How does a small protein grip a mostly helical surface that mixes small and hydrophobic side chains with charged ones? Nonpolar patches reward a close fit, while any charge taken out of water needs a partner. That is the problem posed by this site on a STAS domain-containing protein from Nocardioides.

The target sequence is: MALVPFVCTYDEGMRTLTLSGDLDEVGAGRLRQQLAAAMVDRSGSLVLDLSAVGSLPSSAVGVIAAARADMRAHFNSLDLVATPGTVASAVLPRYGMSVHAADTRAADHA

The starting binder, a 94-residue minibinder, is: SDLGNAKTLEEAREAYKILFEIVKENPDDKKIQKKALETLAEAFKNLAKASKKDAEEFFESFADVAVLVLFQGAISDKEFKAFLKAAQEELKKN

Folding the sequences together gives this model.
Amino acid sequence: MALVPFVCTYDEGMRTLTLSGDLDEVGAGRLRQQLAAAMVDRSGSLVLDLSAVGSLPSSAVGVIAAARADMRAHFNSLDLVATPGTVASAVLPRYGMSVHAADTRAADHA
Amino acid sequence: SDLGNAKTLEEAREAYKILFEIVKENPDDKKIQKKALETLAEAFKNLAKASKKDAEEFFESFADVAVLVLFQGAISDKEFKAFLKAAQEELKKN
Repeated sequence: MALVPFVCTYDEGMRTLTLSGDLDEVGAGRLRQQLAAAMVDRSGSLVLDLSAVGSLPSSAVGVIAAARADMRAHFNSLDLVATPGTVASAVLPRYGMSVHAADTRAADHA
Repeated sequence: SDLGNAKTLEEAREAYKILFEIVKENPDDKKIQKKALETLAEAFKNLAKASKKDAEEFFESFADVAVLVLFQGAISDKEFKAFLKAAQEELKKN
């Protein structure tokens, strides 16, 4: 069974880090570096979109938790987004970490 | 005073900042990390007694530190589940 390459793309204008593929230990390290880079200027909250992630190891959960904790320490948030039925939406709540459906932010009709 | 005696959201957030930094800066010291998490769990418990709404708001801050302590190897999976379950039970009282 072939692994899907991990890709991490940062949209500075939307302050959104979009992840795809199979996250492994190397990918968790890359995620940590990308989150640190996005957080360097303290300019506001970040979105982490996990909808396209195919695997999520405990080390990546640790990286996400550490980044969320650091954002909170600086009066910002790291918002976790995943489509229902995805790996992230199944895994992260087991660690007490809520995820928002991808449509929640777009579903604000008023 | 004792960081575990936080009874307002502001006191809990102050305890959080101090205890998170201890966990982050001491990744190889299992004893200090576990003590920090236990202290934060006590702060959560006291916050929940004072205000369920504030404790609900604080829950994910607590959970993130517990996950970090678990990932850094200072507690077992069984211990992590126990910390999380205890916090969830505090929210269900009343």

Every structure and change in binding described here is computed by a model of the interface, and none is measured.

At the start, the binder's third helix lies across the site. Its E60 and D64 form salt bridges with target R68 and R72, while its V67 and F71 cover a stretch between target S58 and A65. Binder L70, F80 and L84 gather around target Y95, and the first helix brings Y16, F20 and K24 to target A69 and D70. Replacements are always in the binder, and each mutant is built from and compared with the current lead, initially this design.

What happens with E60Y, S61T and V67A together?

Prediction: This is a far poorer predicted binder, and the model cannot place it reliably. Binder E60 paired with target R68 and R72 and hydrogen-bonded to target S98, while S61 only grazed target R72. Binder V67 sat against target V61, A65 and Y95. Losing a negative charge and shrinking a hydrophobic contact could both hurt, but their shares cannot be separated.

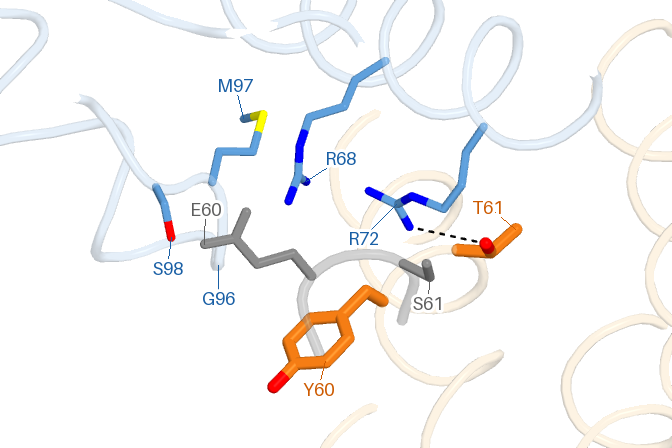
E60Y and S61T near target R68, R72 and S98, with old side chains gray, new ones orange and target residues blue. The close-ups each come from a single predicted structure, whose polar contacts are dashed; some don't hold up in repeat predictions, and the text doesn't count them.

What does E21K, a charge reversal in the first helix, do?

Prediction: Predicted binding is about the same. Neither glutamate nor lysine keeps in touch with the target, which probably explains the indifference. Binder F71 shifts from target S59 toward V61 and Y95, but the starting design remains the lead.

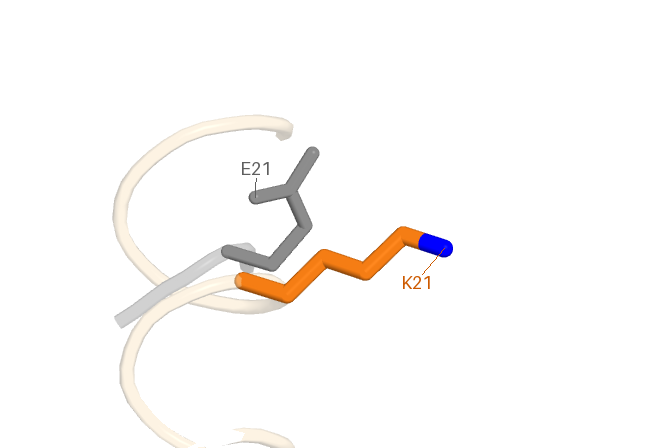
E21K, with no target residue close enough to draw.

How does the third helix respond to L68F and F71M?

Prediction: The pair makes a poorer predicted binder. Binder F68 rests on target A66, which leucine only brushed. Binder M71 keeps the old ring's contacts with target S58 and G62 and exchanges S59 for Y95, while binder F20 loses target D70. Flexible methionine may fit less well than the ring, although L68F could equally be responsible.

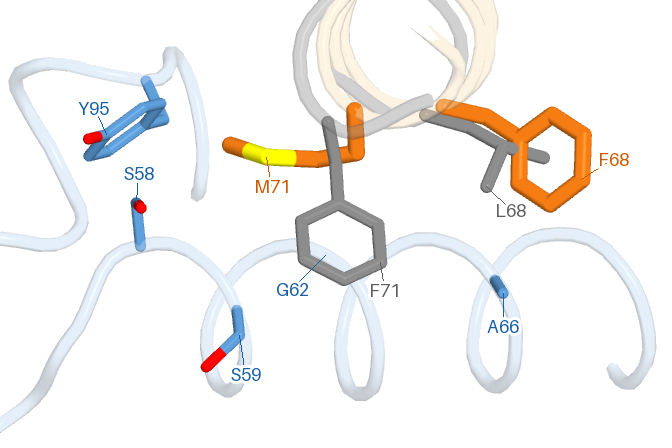
F71M and L68F beside target S58, S59, G62, A66 and Y95.

And if L68F is paired with L84M?

Prediction: The mutant is a much poorer predicted binder. Binder F68 again reaches target A66, but M84, in the fourth helix, gives up leucine's contact with target Y95. Binder E60 also loses its hydrogen bond to the backbone of target S98. Thinner cover around the tyrosine is a plausible cost, though neither replacement is tested alone.

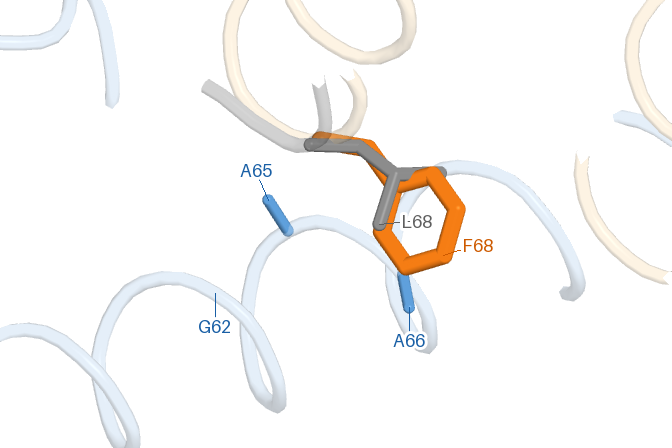
L68F beside target G62, A65 and A66.

What comes of F71G on its own?

Prediction: A far poorer predicted binder results, with no dependable position on the target. The binder's ring lay over target S58, S59 and G62, small residues that let a flat group approach closely. Glycine removes that cover and is also a weak helix former. This particular design seems to depend on the phenylalanine.

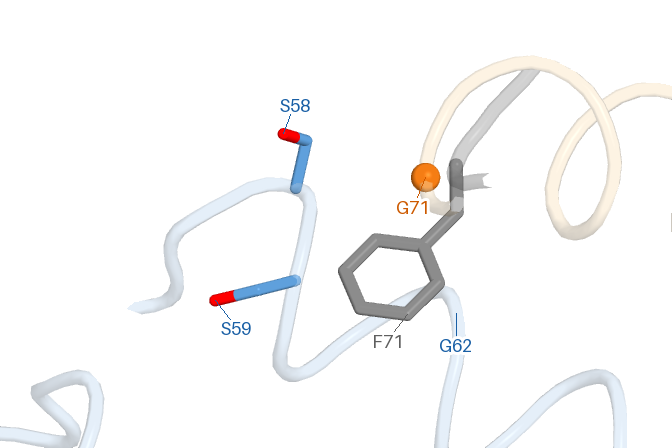
F71G opposite target S58, S59 and G62.

What about L84P in the fourth helix?

Prediction: Proline gives a poorer predicted binder. Binder position 84 loses its contact with target Y95, and E60 loses its bond to the backbone of target S98. Proline can disturb a helix, but methionine lost the same contacts, so the simpler inference is that leucine's shape suits this spot.

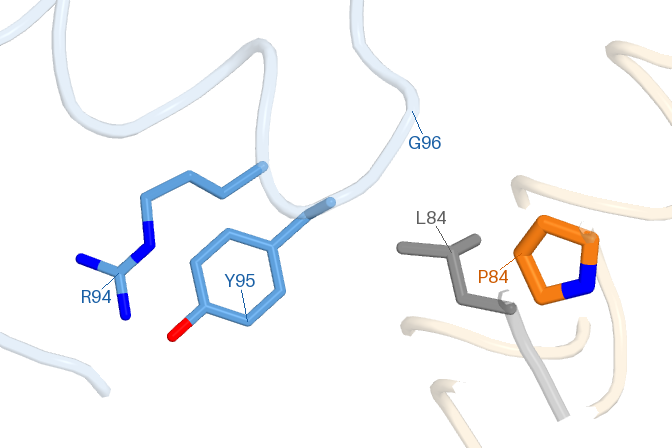
L84P near target R94, Y95 and G96.

How do F59I, D64R and V67F fare as a group?

Prediction: They yield a much poorer predicted binder, whose placement is too uncertain to read new contacts from. Binder F59 touched target G96, D64 paired with target R68 and R72, and V67 fitted among target V61, A65 and Y95. An arginine facing arginines should be repelled, and a ring may crowd the valine's space. Any of the replacements could contribute.

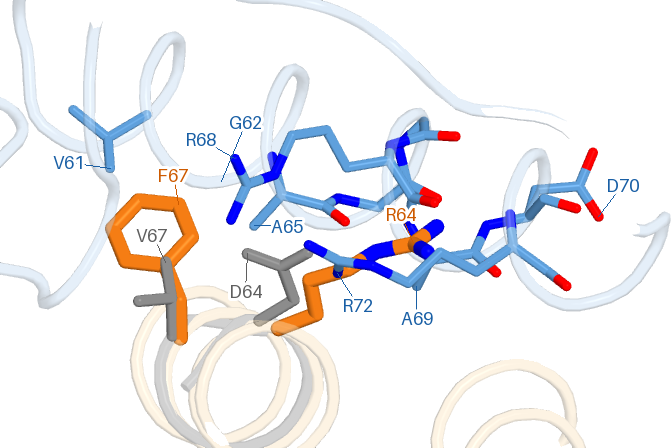
V67F and D64R laid onto the earlier design's pose, near target V61, A65, R68 and R72.

What does Y16V do in the first helix?

Prediction: It makes a poorer predicted binder. The binder's tyrosine lay against target A69 and R72 and hydrogen-bonded to the backbone of A69. Valine holds none of these contacts, probably because it is too short. Small rearrangements elsewhere, including binder V67 reaching target M97, do not compensate.

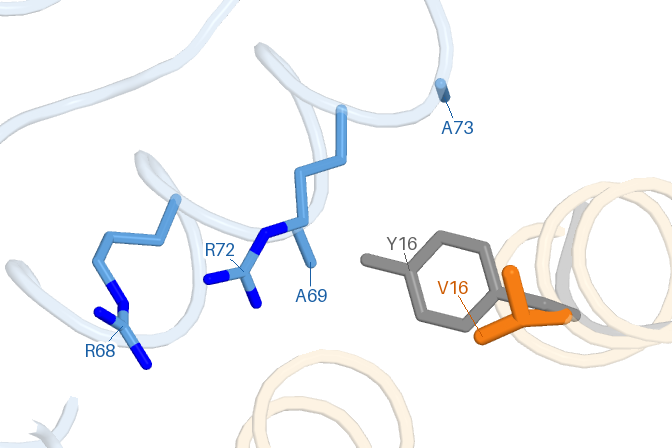
Y16V near target R68, A69, R72 and A73.

Suppose we make Y16H along with A82S?

Prediction: This mutant is a better predicted binder. Binder H16 still leans on target A69, though the hydrogen bond and the contact with target R72 are gone. Binder position 82 has no lasting contact as either alanine or serine. A compact polar ring may suit this edge, but the contacts do not explain the gain, and credit belongs to the pair. Both replacements enter the current lead.

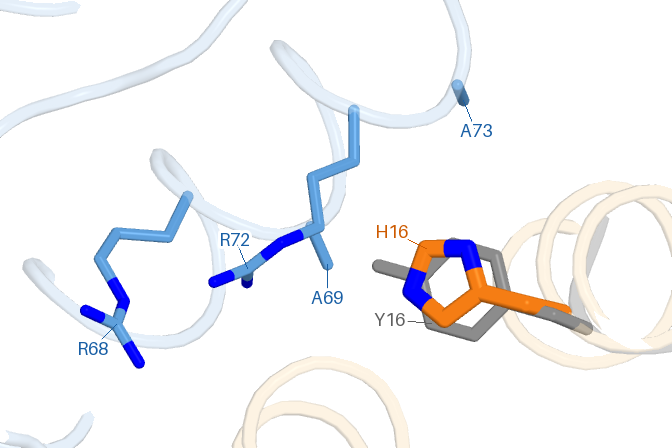
Y16H near target R68, A69, R72 and A73.

What follows from D77E in the fourth helix?

Prediction: It is an essentially unchanged predicted binder. The replacement keeps the negative charge and adds a methylene group at a position that engages the target in neither form. The current lead keeps D77.

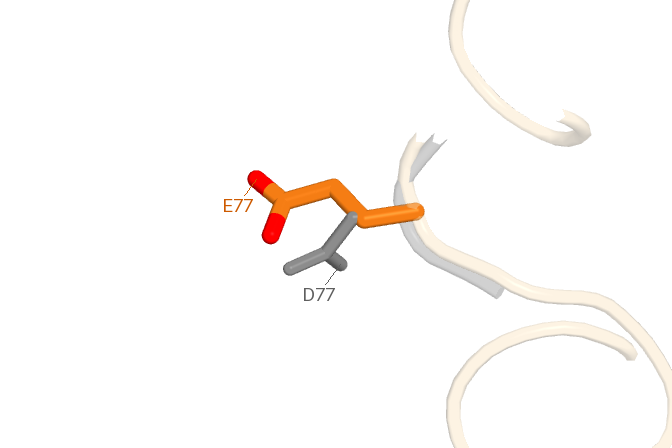
D77E, with no target residue close enough to draw.

What is the effect of F20L?

Prediction: The result is a poorer predicted binder. Binder F20 spanned target A69 and D70, whereas leucine reaches only A69, and binder L68 also slips off target A66. Binder K24 gains a salt bridge to target D70 and E60 draws closer to target R68, without offsetting the loss. The broad ring probably covers this surface more completely.

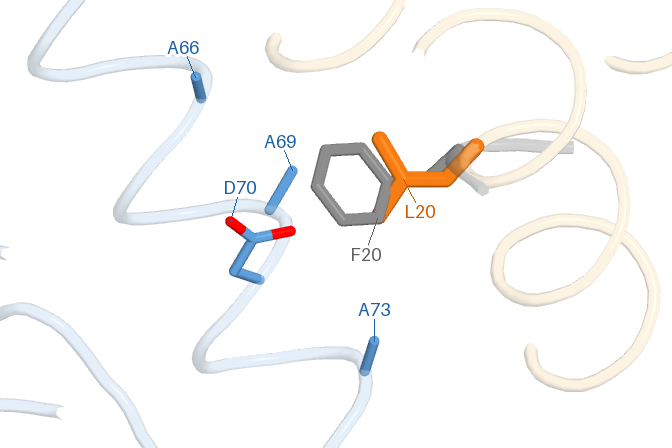
F20L beside target A66, A69, D70 and A73.

What does F71G do in the lead carrying H16 and S82?

Prediction: Here too it gives a far poorer predicted binder, although the complex can now be placed. The ring's contacts with target S58 and G62 give way to a faint touch on target S58 and S59. Binder L70 reaches target S58 and F20 reaches target A66, while E60 loses some contact with target S98. In this background, those adjustments apparently cannot replace the ring.

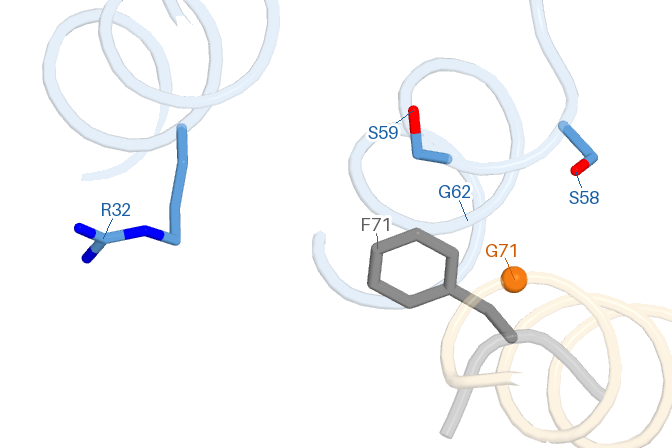
F71G near target R32, S58, S59 and G62.

How do E21K, A63I and A74G work out together?

Prediction: Together they make a better predicted binder. Binder I63 meets target G96, as alanine did, while positions 21 and 74 stay out of steady reach of the target. The third helix settles differently: E60 leans on target R68 and loosens from target S98, D64 touches target A69, and V67 reaches target M97.

A larger hydrophobic group at binder position 63 could reseat the helix, and glycine at 74 could free the following loop. E21K did little alone earlier, but neither of the others is isolated. All three pass into the current lead.

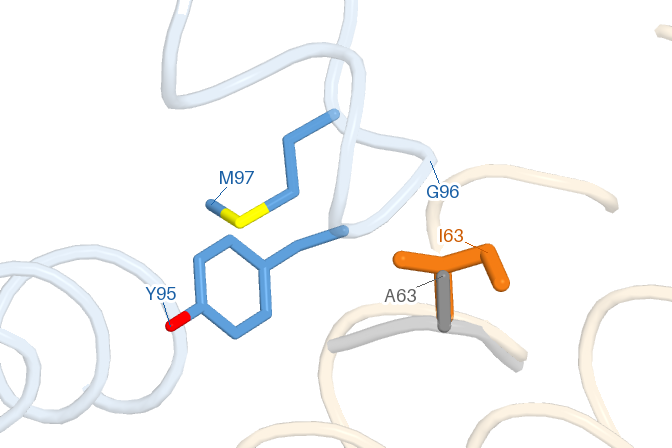
A63I beside target Y95, G96 and M97.

Where do H16Q and F80W take the design?

Prediction: They produce a far poorer predicted binder. Binder H16 rested on target A69, whereas glutamine only skims target A69, R72 and A73. Binder W80 touches target Y95 just as phenylalanine did, and E60 shifts from target R68 toward the backbone of S98. The bulkier tryptophan may strain the fit, or the histidine ring may be missed, but such modest contact changes hardly explain so large a drop.

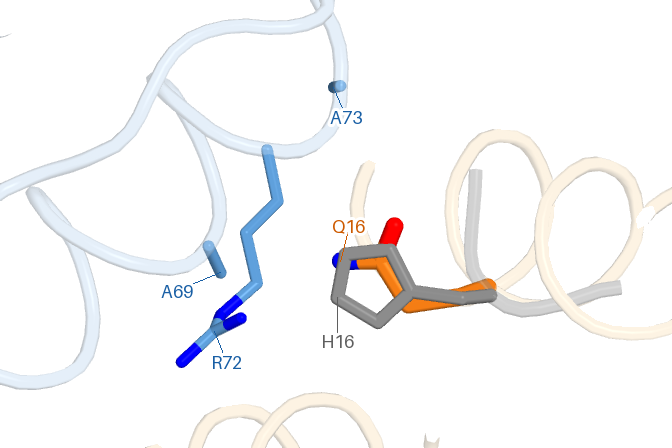
H16Q near target A69, R72 and A73.

What happens with F59Q and I63L?

Prediction: This is a poorer predicted binder. Binder F59 had only a light contact with target G96, and glutamine has no persistent one. Binder L63 merely brushes target Y95 and G96, where isoleucine sat firmly on G96. Binder D64 also withdraws from target A65 and A69. The helix seems less well seated, through either replacement or both.

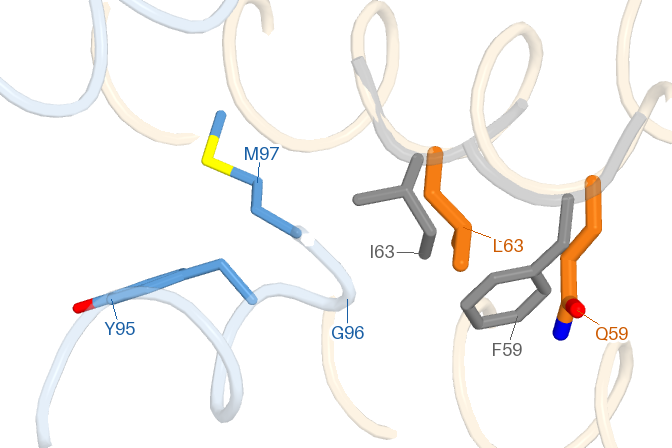
I63L and F59Q near target Y95, G96 and M97.

What does F71G do in the lead that also carries K21, I63 and G74?

Prediction: It now makes a better predicted binder and joins the current lead. The ring's contacts with target S58 and G62 fade to glancing ones, and binder L70 and F20 again reach target S58 and A66. This time binder S61 also hydrogen-bonds to target R72, while H16 leaves target A69 and I63 leaves target G96.

The same replacement was very costly in both earlier backgrounds, so its value depends on the surrounding sequence. Perhaps the reseated helix lies more comfortably without the ring, though the contacts only partly explain the reversal.

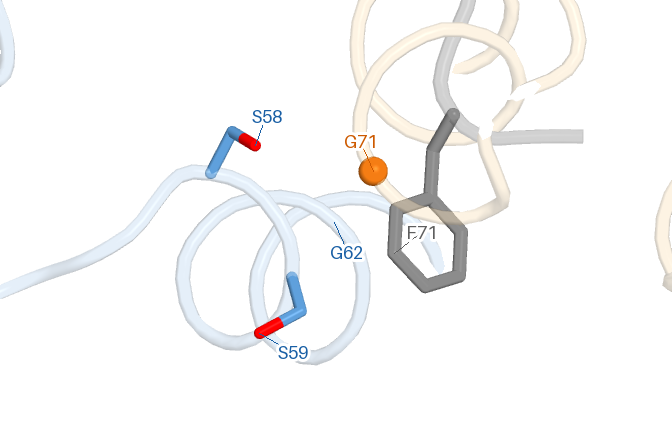
F71G opposite target S58, S59 and G62.

What if we make A6V and G71F?

Prediction: The mutant is a much poorer predicted binder. Binder position 6, in a loop, has no regular target contact before or after. The restored F71 covers target S58, V61, G62 and Y95, and binder H16 returns to target A69. However, binder F20 loses target A66, L70 loses target S58, and S61 loses its bond to target R72. This largely undoes the previous rearrangement, which points to the ring, although A6V may contribute.

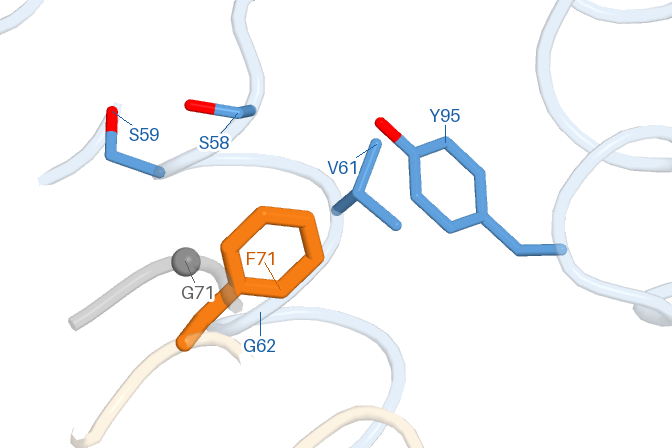
G71F beside target S58, S59, V61, G62 and Y95.

And what of L68R with G71D?

Prediction: A far poorer predicted binder emerges, for which the model finds no convincing arrangement. Binder L68 lay on target A66, and G71 sat close to target S58, S59 and G62. Both replacements bring charges against uncharged surface, where shedding water is probably costly. Their separate effects are unknown.

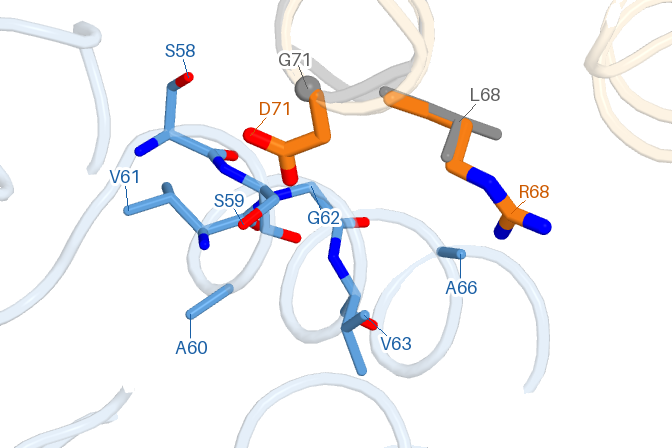
L68R and G71D laid onto the earlier design's pose, near target S58, S59, G62 and A66.

The best design overall carries Y16H, E21K, A63I, F71G, A74G and A82S. It is a far better predicted binder than the start, with a confidently modelled interface.

Its sequence is: SDLGNAKTLEEAREAHKILFKIVKENPDDKKIQKKALETLAEAFKNLAKASKKDAEEFFESFIDVAVLVLGQGGISDKEFKSFLKAAQEELKKN

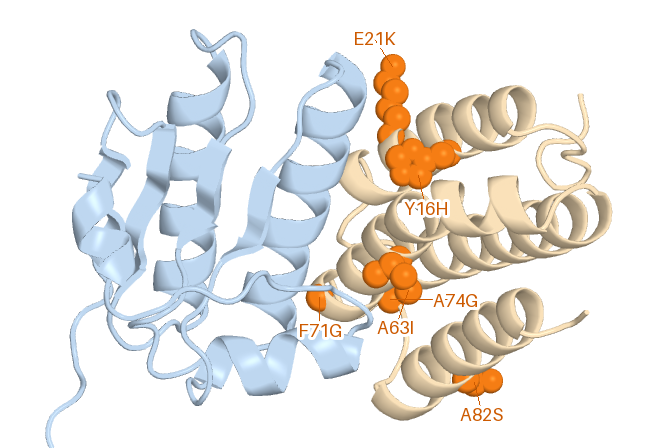
The final complex, with the target pale blue, the binder pale orange and side chains that differ from the start as orange spheres.

What, then, does this target want? The predictions favor acidic side chains at binder positions 60 and 64, facing target R68 and R72, with binder S61 hydrogen-bonding to R72 and K24 pairing with target D70. They favor a compact hydrophobic V67 against target V61, A65 and M97, leucine at 68 against target A66, and a broad ring at 20 across target A66, A69 and D70. Binder L70, F80 and L84 supply nonpolar cover around target Y95 and G96. Much of this rests on modelled contacts and grouped replacements, with the most direct support for F20 and L84.

The predictions also favor keeping H16 and I63 with the replacements that accompanied them, although neither holds a firm contact in the final complex. At binder position 71 they favor glycine only in the background containing K21, I63 and G74, and phenylalanine in the earlier ones. They argue against removing or reversing the acidic pair, placing charges at 68 and 71, shrinking F20, putting valine at 16 or proline at 84, and assuming that a larger side chain will fit better.